# A minibinder interface on the thiamine biosynthesis protein ThiS

The target is ThiS from Oceanospirillaceae, a small sulfur-carrier protein of thiamine biosynthesis.

Target sequence: MTLIINGKATTLDAQTLADALELLGYQSQQGRCVVALNQTIVPWVGASEQRLQDGDHIDVLGAITGG

The site spans the target strands bearing V34, A36, D59 and L61, together with nearby loops at N6–G7, Q30–R32 and Q39–I41. The binder has 94 residues.

Starting binder sequence: SPAVLDAIRRLLREHVSEPGARYRLYVFDEDGRLLVGLKDITPGENRVVEFLSFAVADDGEEVLDEVRRVARREVPVEEILRSDDSLTVTIVAQ

Folding the sequences together gives this model.
Amino acid sequence: MTLIINGKATTLDAQTLADALELLGYQSQQGRCVVALNQTIVPWVGASEQRLQDGDHIDVLGAITGG
Amino acid sequence: SPAVLDAIRRLLREHVSEPGARYRLYVFDEDGRLLVGLKDITPGENRVVEFLSFAVADDGEEVLDEVRRVARREVPVEEILRSDDSLTVTIVAQ
């Protein structure tokens, strides 16, 4: 599916927000980043229960993001 | 927590000044840590401006309500999304 991640269109084989975060290499950043799905913050512990739709916007913000 | 609010107030004053620019403030309380991110969402920019992390022992809901009030006082707020442990503020600088 195609997602908008930090403002960039990205194609990932992900069904949940947790899948996307793992594929993007953010799994080690739990507790160090804020993750938002369509402008709504999703706690990291809830990311595995959050299903994604094509065109969803994901923002990941941390001290090293974009760095 | 006066130090946390002071830091957020300074963050907003320092960065949210360009007329027509758009920002999003993300605030998340996770297990005694308050994570604060400011993002420039002006078309063509879309970048993280600043990220802050605080150790807080206070009631997270009270801190988020205080941050909401600070944001409304300091900057032109367009939209606020509030949950038990998070706050998202959309800002359109004037």
């Amino acid at each position: 599916m195609t997602l908008i991640i930090n403002g960039k269109a990205t194609t990932l084989d992900a069904q949940t927000l947790a899948d996307a975060l793992e594929l993007l290499g953010y799994q080690s950043q739990q507790g160090r980043c804020v993750v938002a799905l369509n402008q709504t913050i999703v706690p990291w512990v809830g990311a595995s229960e959050q299903r994604l739709q094509d065109g969803d916007h994901i923002d990941v913000l941390g001290a090293i993001t974009g760095g | 927590s006066p130090a946390v609010l002071d830091a957020i107030r300074r963050l907003l004053r320092e960065h949210v000044s360009e007329p027509g620019a758009r920002y999003r403030l993300y605030v998340f309380d996770e297990d005694g840590r308050l994570l604060v991110g400011l993002k420039d969402i002006t078309p063509g920019e879309n970048r993280v401006v600043e990220f802050l992390s605080f150790a807080v022992a206070d009631d997270g809901e009270e801190v988020l309500d205080e941050v909401r009030r600070v944001a409304r006082r300091e900057v032109p707020v367009e939209e606020i999304l509030r949950s038990d442990d998070s706050l998202t503020v959309t800002i359109v600088a004037q």

No binding was measured, and every structure and outcome here comes from structure prediction. Each design is made from the best one so far, called the working design, and compared with it. Mutations always refer to the binder.

## The binder's sheet

Flag on Y26L with E30S, both in strand 1: possible affinity loss. The pair removes an aromatic ring and a negative charge. Neither the starting binder nor this variant is placed reliably on the target, so contacts cannot explain the result.

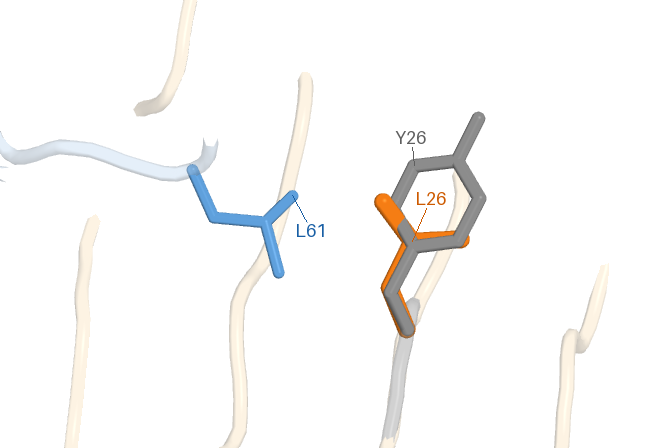
Y26L near target L61, with the two binders overlaid; in all close-ups the old side chain is gray, the new one orange and target residues blue. Throughout, dashed lines are the polar contacts of just the one model drawn; the text goes by what most predictions agree on, which may be fewer bonds.

The model suggests that R24S, L35V and L81F together leave affinity lower than before. They shorten side chains in strands 1 and 2 and add a ring to strand 4. The binding mode stays uncertain, and no single mutation can be blamed.

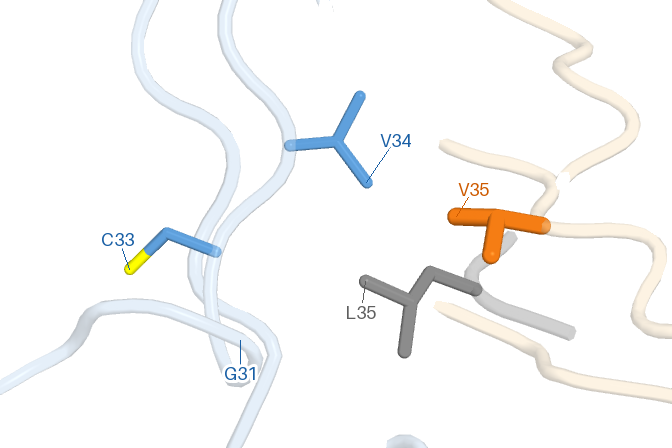
L35V beside target G31, C33 and V34.

The Y26A/L87M variant, altered in strands 1 and 5, is predicted to be the weaker binder. Alanine trims the tyrosine to a methyl group, while methionine is a more flexible stand-in for leucine. There is again no dependable complex to interpret.

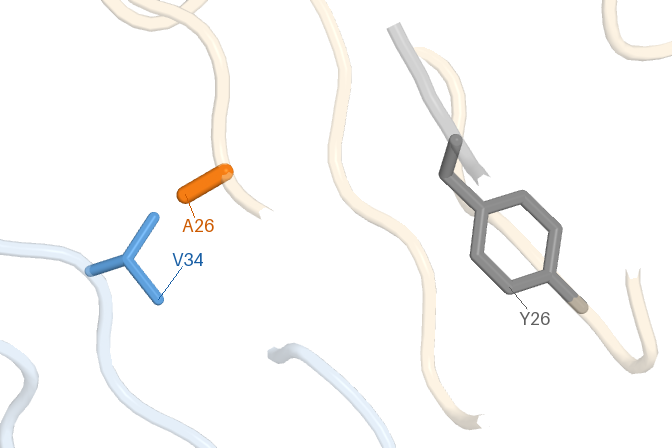
Y26A near target V34, with the two binders overlaid.

Flag on E30Q with F51N: possible affinity loss. These neutralize an acid in strand 1 and replace a hydrophobic ring in strand 3 with a small amide. Placement remains unresolved, and the starting sequence is still the working design.

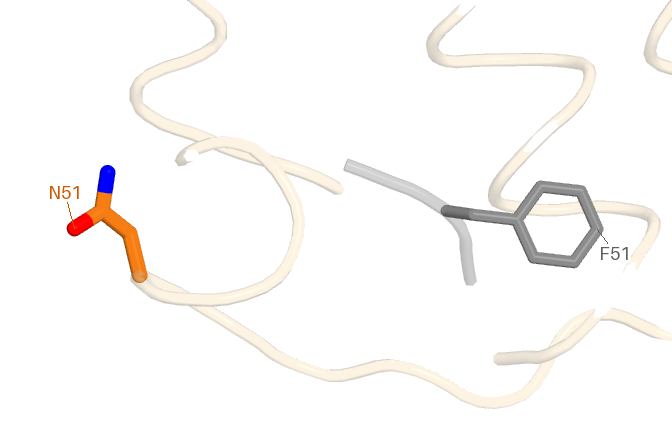
F51N with the two binders overlaid and no target residue close enough to draw.

## The loop before strand 3 and the adjoining strands

The model suggests that G44P and N46Y, both in a loop, raise affinity. The binder now takes a defined position, with its Y46 lying against target N6, G7 and D59. A flat ring plausibly suits the backbone exposed at a glycine. Binder P44 makes no consistent contact but may stiffen the loop, so the credit is shared. Both mutations are carried forward.

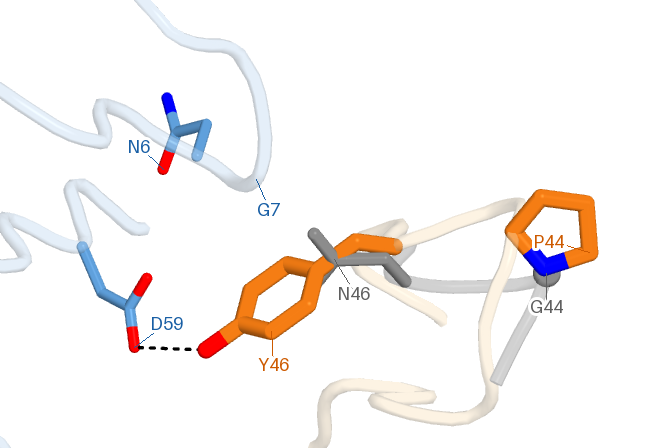
N46Y and G44P, with target N6, G7 and D59.

The F28L/V48Q/S53I variant is predicted to be a far stronger binder. In strand 1, F28 lay against target I41 and P43, whereas L28 meets the hydrophobic pair V34 and I41. In strand 3, Q48 keeps the valine's contact with target L61 and adds a hydrogen bond to the G62 backbone, which valine's side chain cannot make. Position 53 has no lasting contact before or after, while binder F51 gains target R32 and C33. Improved fit and the new bond may both contribute. All three mutations join the working design.

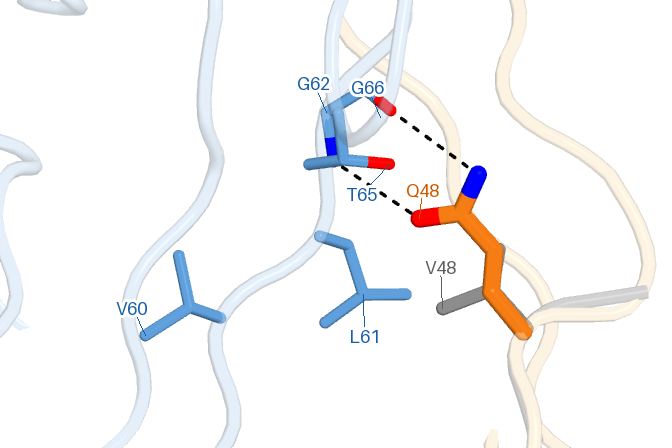
V48Q among target V60, L61, G62, T65 and G66.

Flag on Y46L with S86L: possible large affinity loss. Binder Y46 had covered target N6, G7 and D59, and S86 in strand 5 had rested against target I41. The variant can no longer be positioned with confidence. Losing the ring or crowding I41 could be responsible.

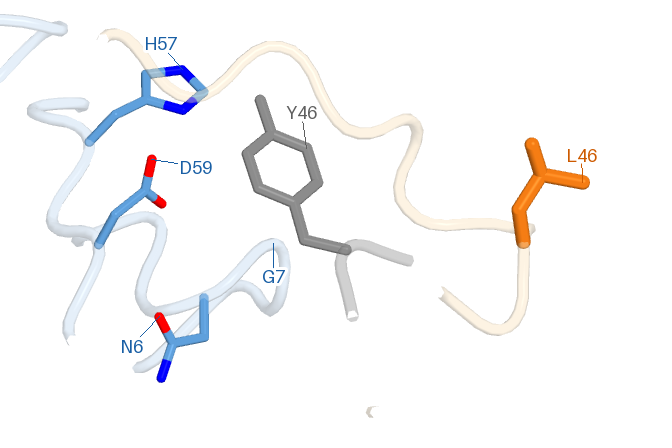
Y46L in a superposition with target N6, G7, H57 and D59.

## The face around target V34 and D59

The model suggests that Y26L alone leaves affinity much lower than before. Binder Y26 contacts target V34, A36, I41, D59 and L61 and forms a hydrogen bond to D59. Leucine retains V34, I41 and L61 but loses A36 and D59, including the bond. Hydrophobicity alone appears insufficient: tyrosine both covers the nonpolar patch and carries a hydroxyl to the acid at its edge.

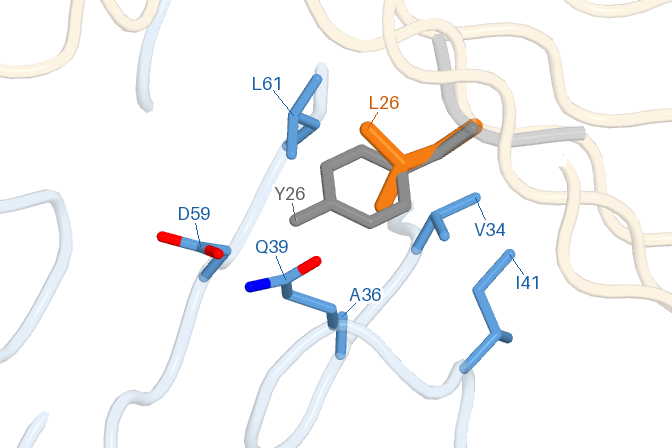
Y26L facing target V34, A36, Q39, I41, D59 and L61.

The Y26R variant is expected to be a far weaker binder. The tyrosine's contacts give way to an uncertain binding mode. Arginine could in principle pair with target D59, but it would bring a charge onto a largely nonpolar patch. Together with the leucine result, this suggests that the position needs both a ring and a polar tip.

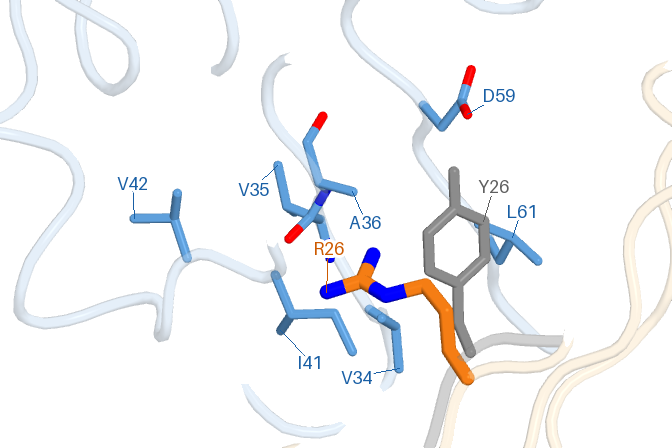
Y26R in a superposition with target V34, V35, A36, I41, V42, D59 and L61.

Flag on L35K, Y46S and S86Y: possible large affinity loss. In strand 2, L35 lay along target R32, C33 and V34; lysine keeps V34 and bonds to the G31 backbone. S46 bonds to the target N6 backbone but gives up the ring's broad contact, and Y86 adds target T40 to I41. Elsewhere, binder Y26 loses target V34 and binder R33 loses its bond to the G31 backbone. The new polar contacts seem not to repay the lost packing.

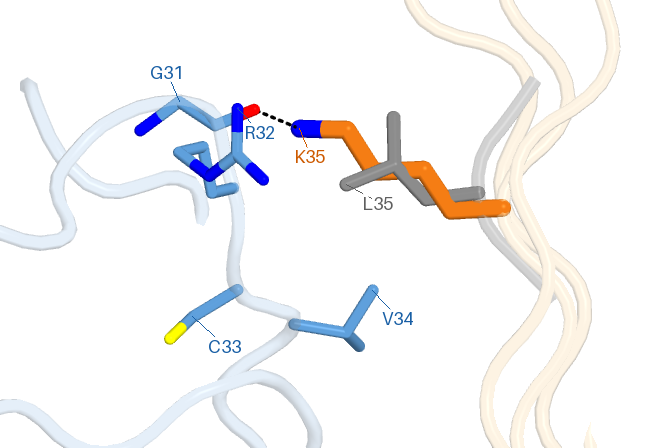
L35K beside target G31, R32, C33 and V34.

The model suggests that E30A, in strand 1, sharply lowers affinity. Binder E30 only grazes target G31 and W44, yet with alanine the complex is no longer reliably predicted. Such light contacts do not explain so large an effect.

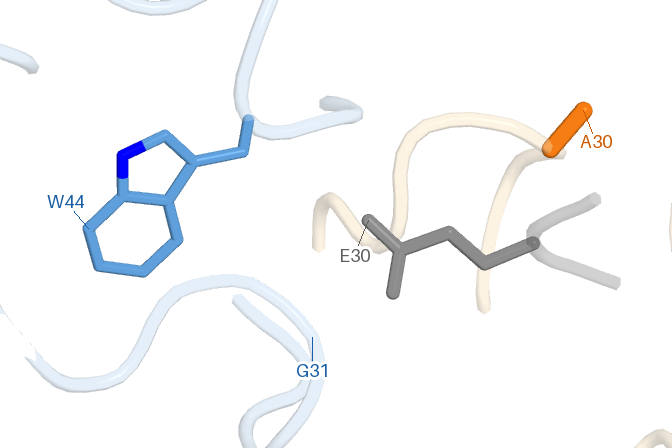
E30A in a superposition with target G31 and W44.

The K39L variant, altered in strand 2, is predicted to be the stronger binder. Leucine gives up the lysine's hydrogen bond to target N6 but keeps its contacts with D59 and L61, and binder Y26 gains target Q39. A compact nonpolar group may fit beside L61 better than a flexible, charged one, even with an acid nearby. K39L enters the working design.

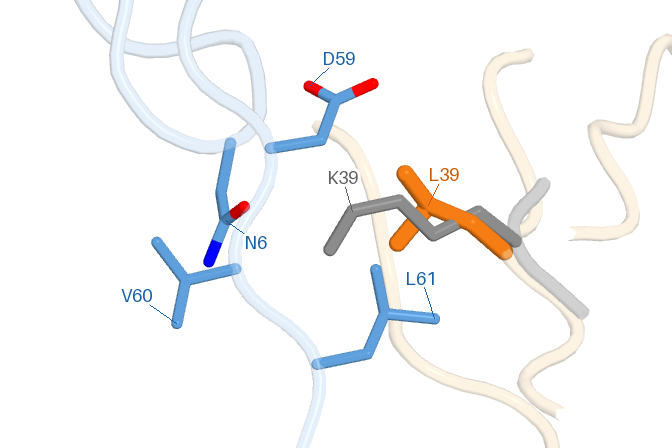
K39L next to target N6, D59, V60 and L61.

## The flanks of the site

Flag on Y46S with S86V: possible affinity loss. Binder Y46 contacts target N6, G7 and D59 and by now shares a backbone-to-backbone hydrogen bond with N6. Serine merely brushes N6 and G7. V86 keeps the serine's contact with target I41, while binder L81 loses target Q39. The missing ring is the likelier cause, although every replacement of Y46 comes with a change at 86.

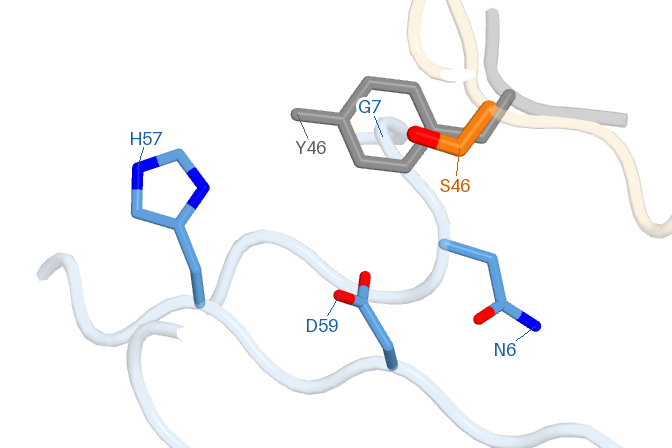
Y46S near target N6, G7, H57 and D59.

The model suggests that L35Y with F51G leaves affinity much lower. Y35 keeps the leucine's contact with target V34 and adds a bond to the G31 backbone. Binder F51 had spanned target R32, C33, V34, L61, G62 and A63, whereas glycine only skims G62, A63 and I64. Binder I53 picks up target A63, but Y26 again loses V34 and R33 its bond to G31. Removing the ring probably leaves a gap, though Y35 may also disturb the fit.

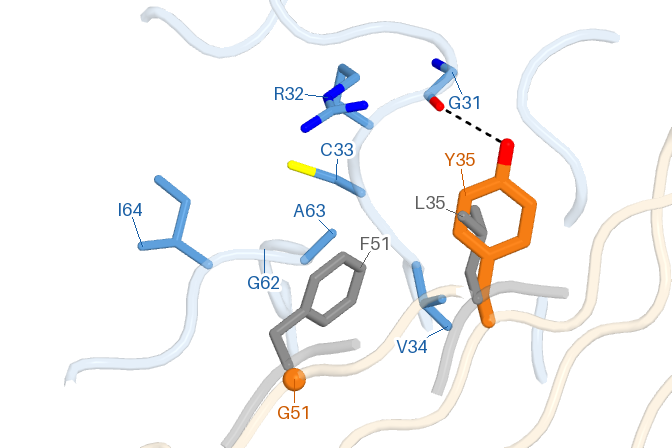
F51G and L35Y, with target G31 to V34 and G62 to I64.

The P43G/E79R variant is predicted to be the stronger binder. Loop position 43 makes no persistent contact with either residue. In strand 4, R79 lightly touches target Q39, where the glutamate had no stable contact, and binder E45 gains target K8. A freer loop or the charge reversal might help, but these modest changes do not settle the cause. Both mutations are kept.

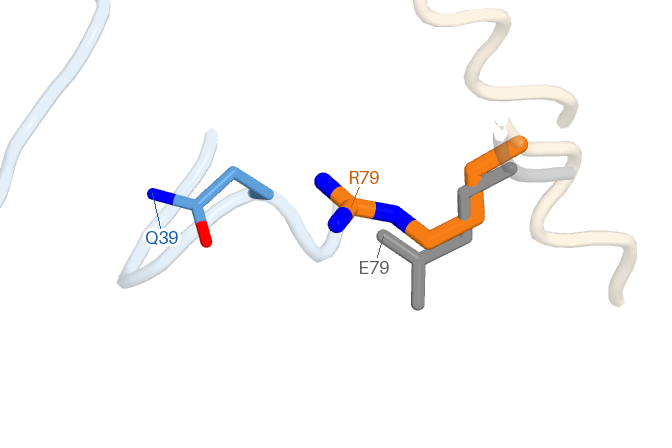
E79R near target Q39.

Flag on S83R, in a loop: possibly no real change in affinity. The serine has no regular partner, and arginine makes only glancing contact with target T40, while binder L81 loses target Q39. The position seems peripheral, and the mutation is not retained.

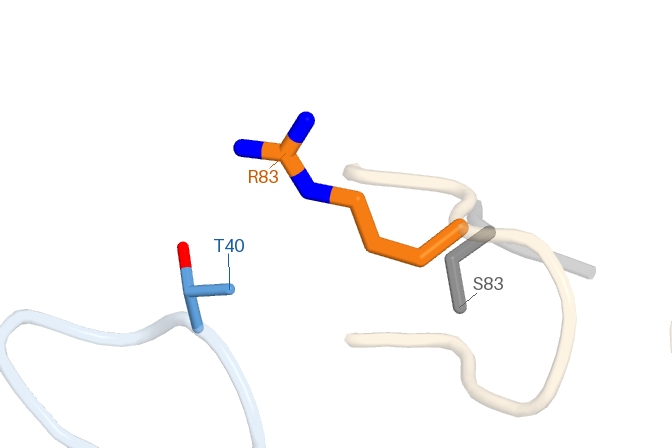
S83R near target T40.

## The interface as a whole

The best design carries F28L, K39L, P43G, G44P, N46Y, V48Q, S53I and E79R. Its interface is confidently modelled, and its predicted binding is far better than that of the start.

Final binder sequence: SPAVLDAIRRLLREHVSEPGARYRLYVLDEDGRLLVGLLDITGPEYRQVEFLIFAVADDGEEVLDEVRRVARREVPVERILRSDDSLTVTIVAQ

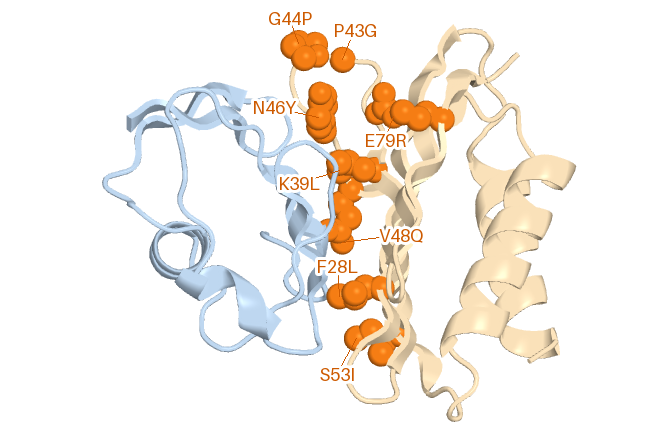
The final complex, with the target pale blue, the binder pale orange and side chains that differ from the start as orange spheres.

The predictions favor nonpolar cover of target V34, A36, I41 and L61, edged by hydrogen bonds. The clearest preference is tyrosine at binder position 26, spanning that patch and bonding to target D59. Leucines at 28, 35 and 39 extend the cover, F51 bridges target R32–V34 and L61–A63, and Y46 lies over target N6 and G7. Of these, only the leucine at 39 is tested alone.

Around this core, the modelled binder pairs R24 with target D59 in a salt bridge. Its E30, Q48 and T88 bond to the backbones of target W44, G62 and Q39, respectively, and E45, L81 and S86 rest against target K8, Q39 and I41.

The predictions argue against leucine or arginine at 26, alanine at 30 and a return to lysine at 39. Less certainly, because the mutations come in groups, they disfavor losing the rings at 46 and 51, placing lysine or tyrosine at 35, and enlarging S86.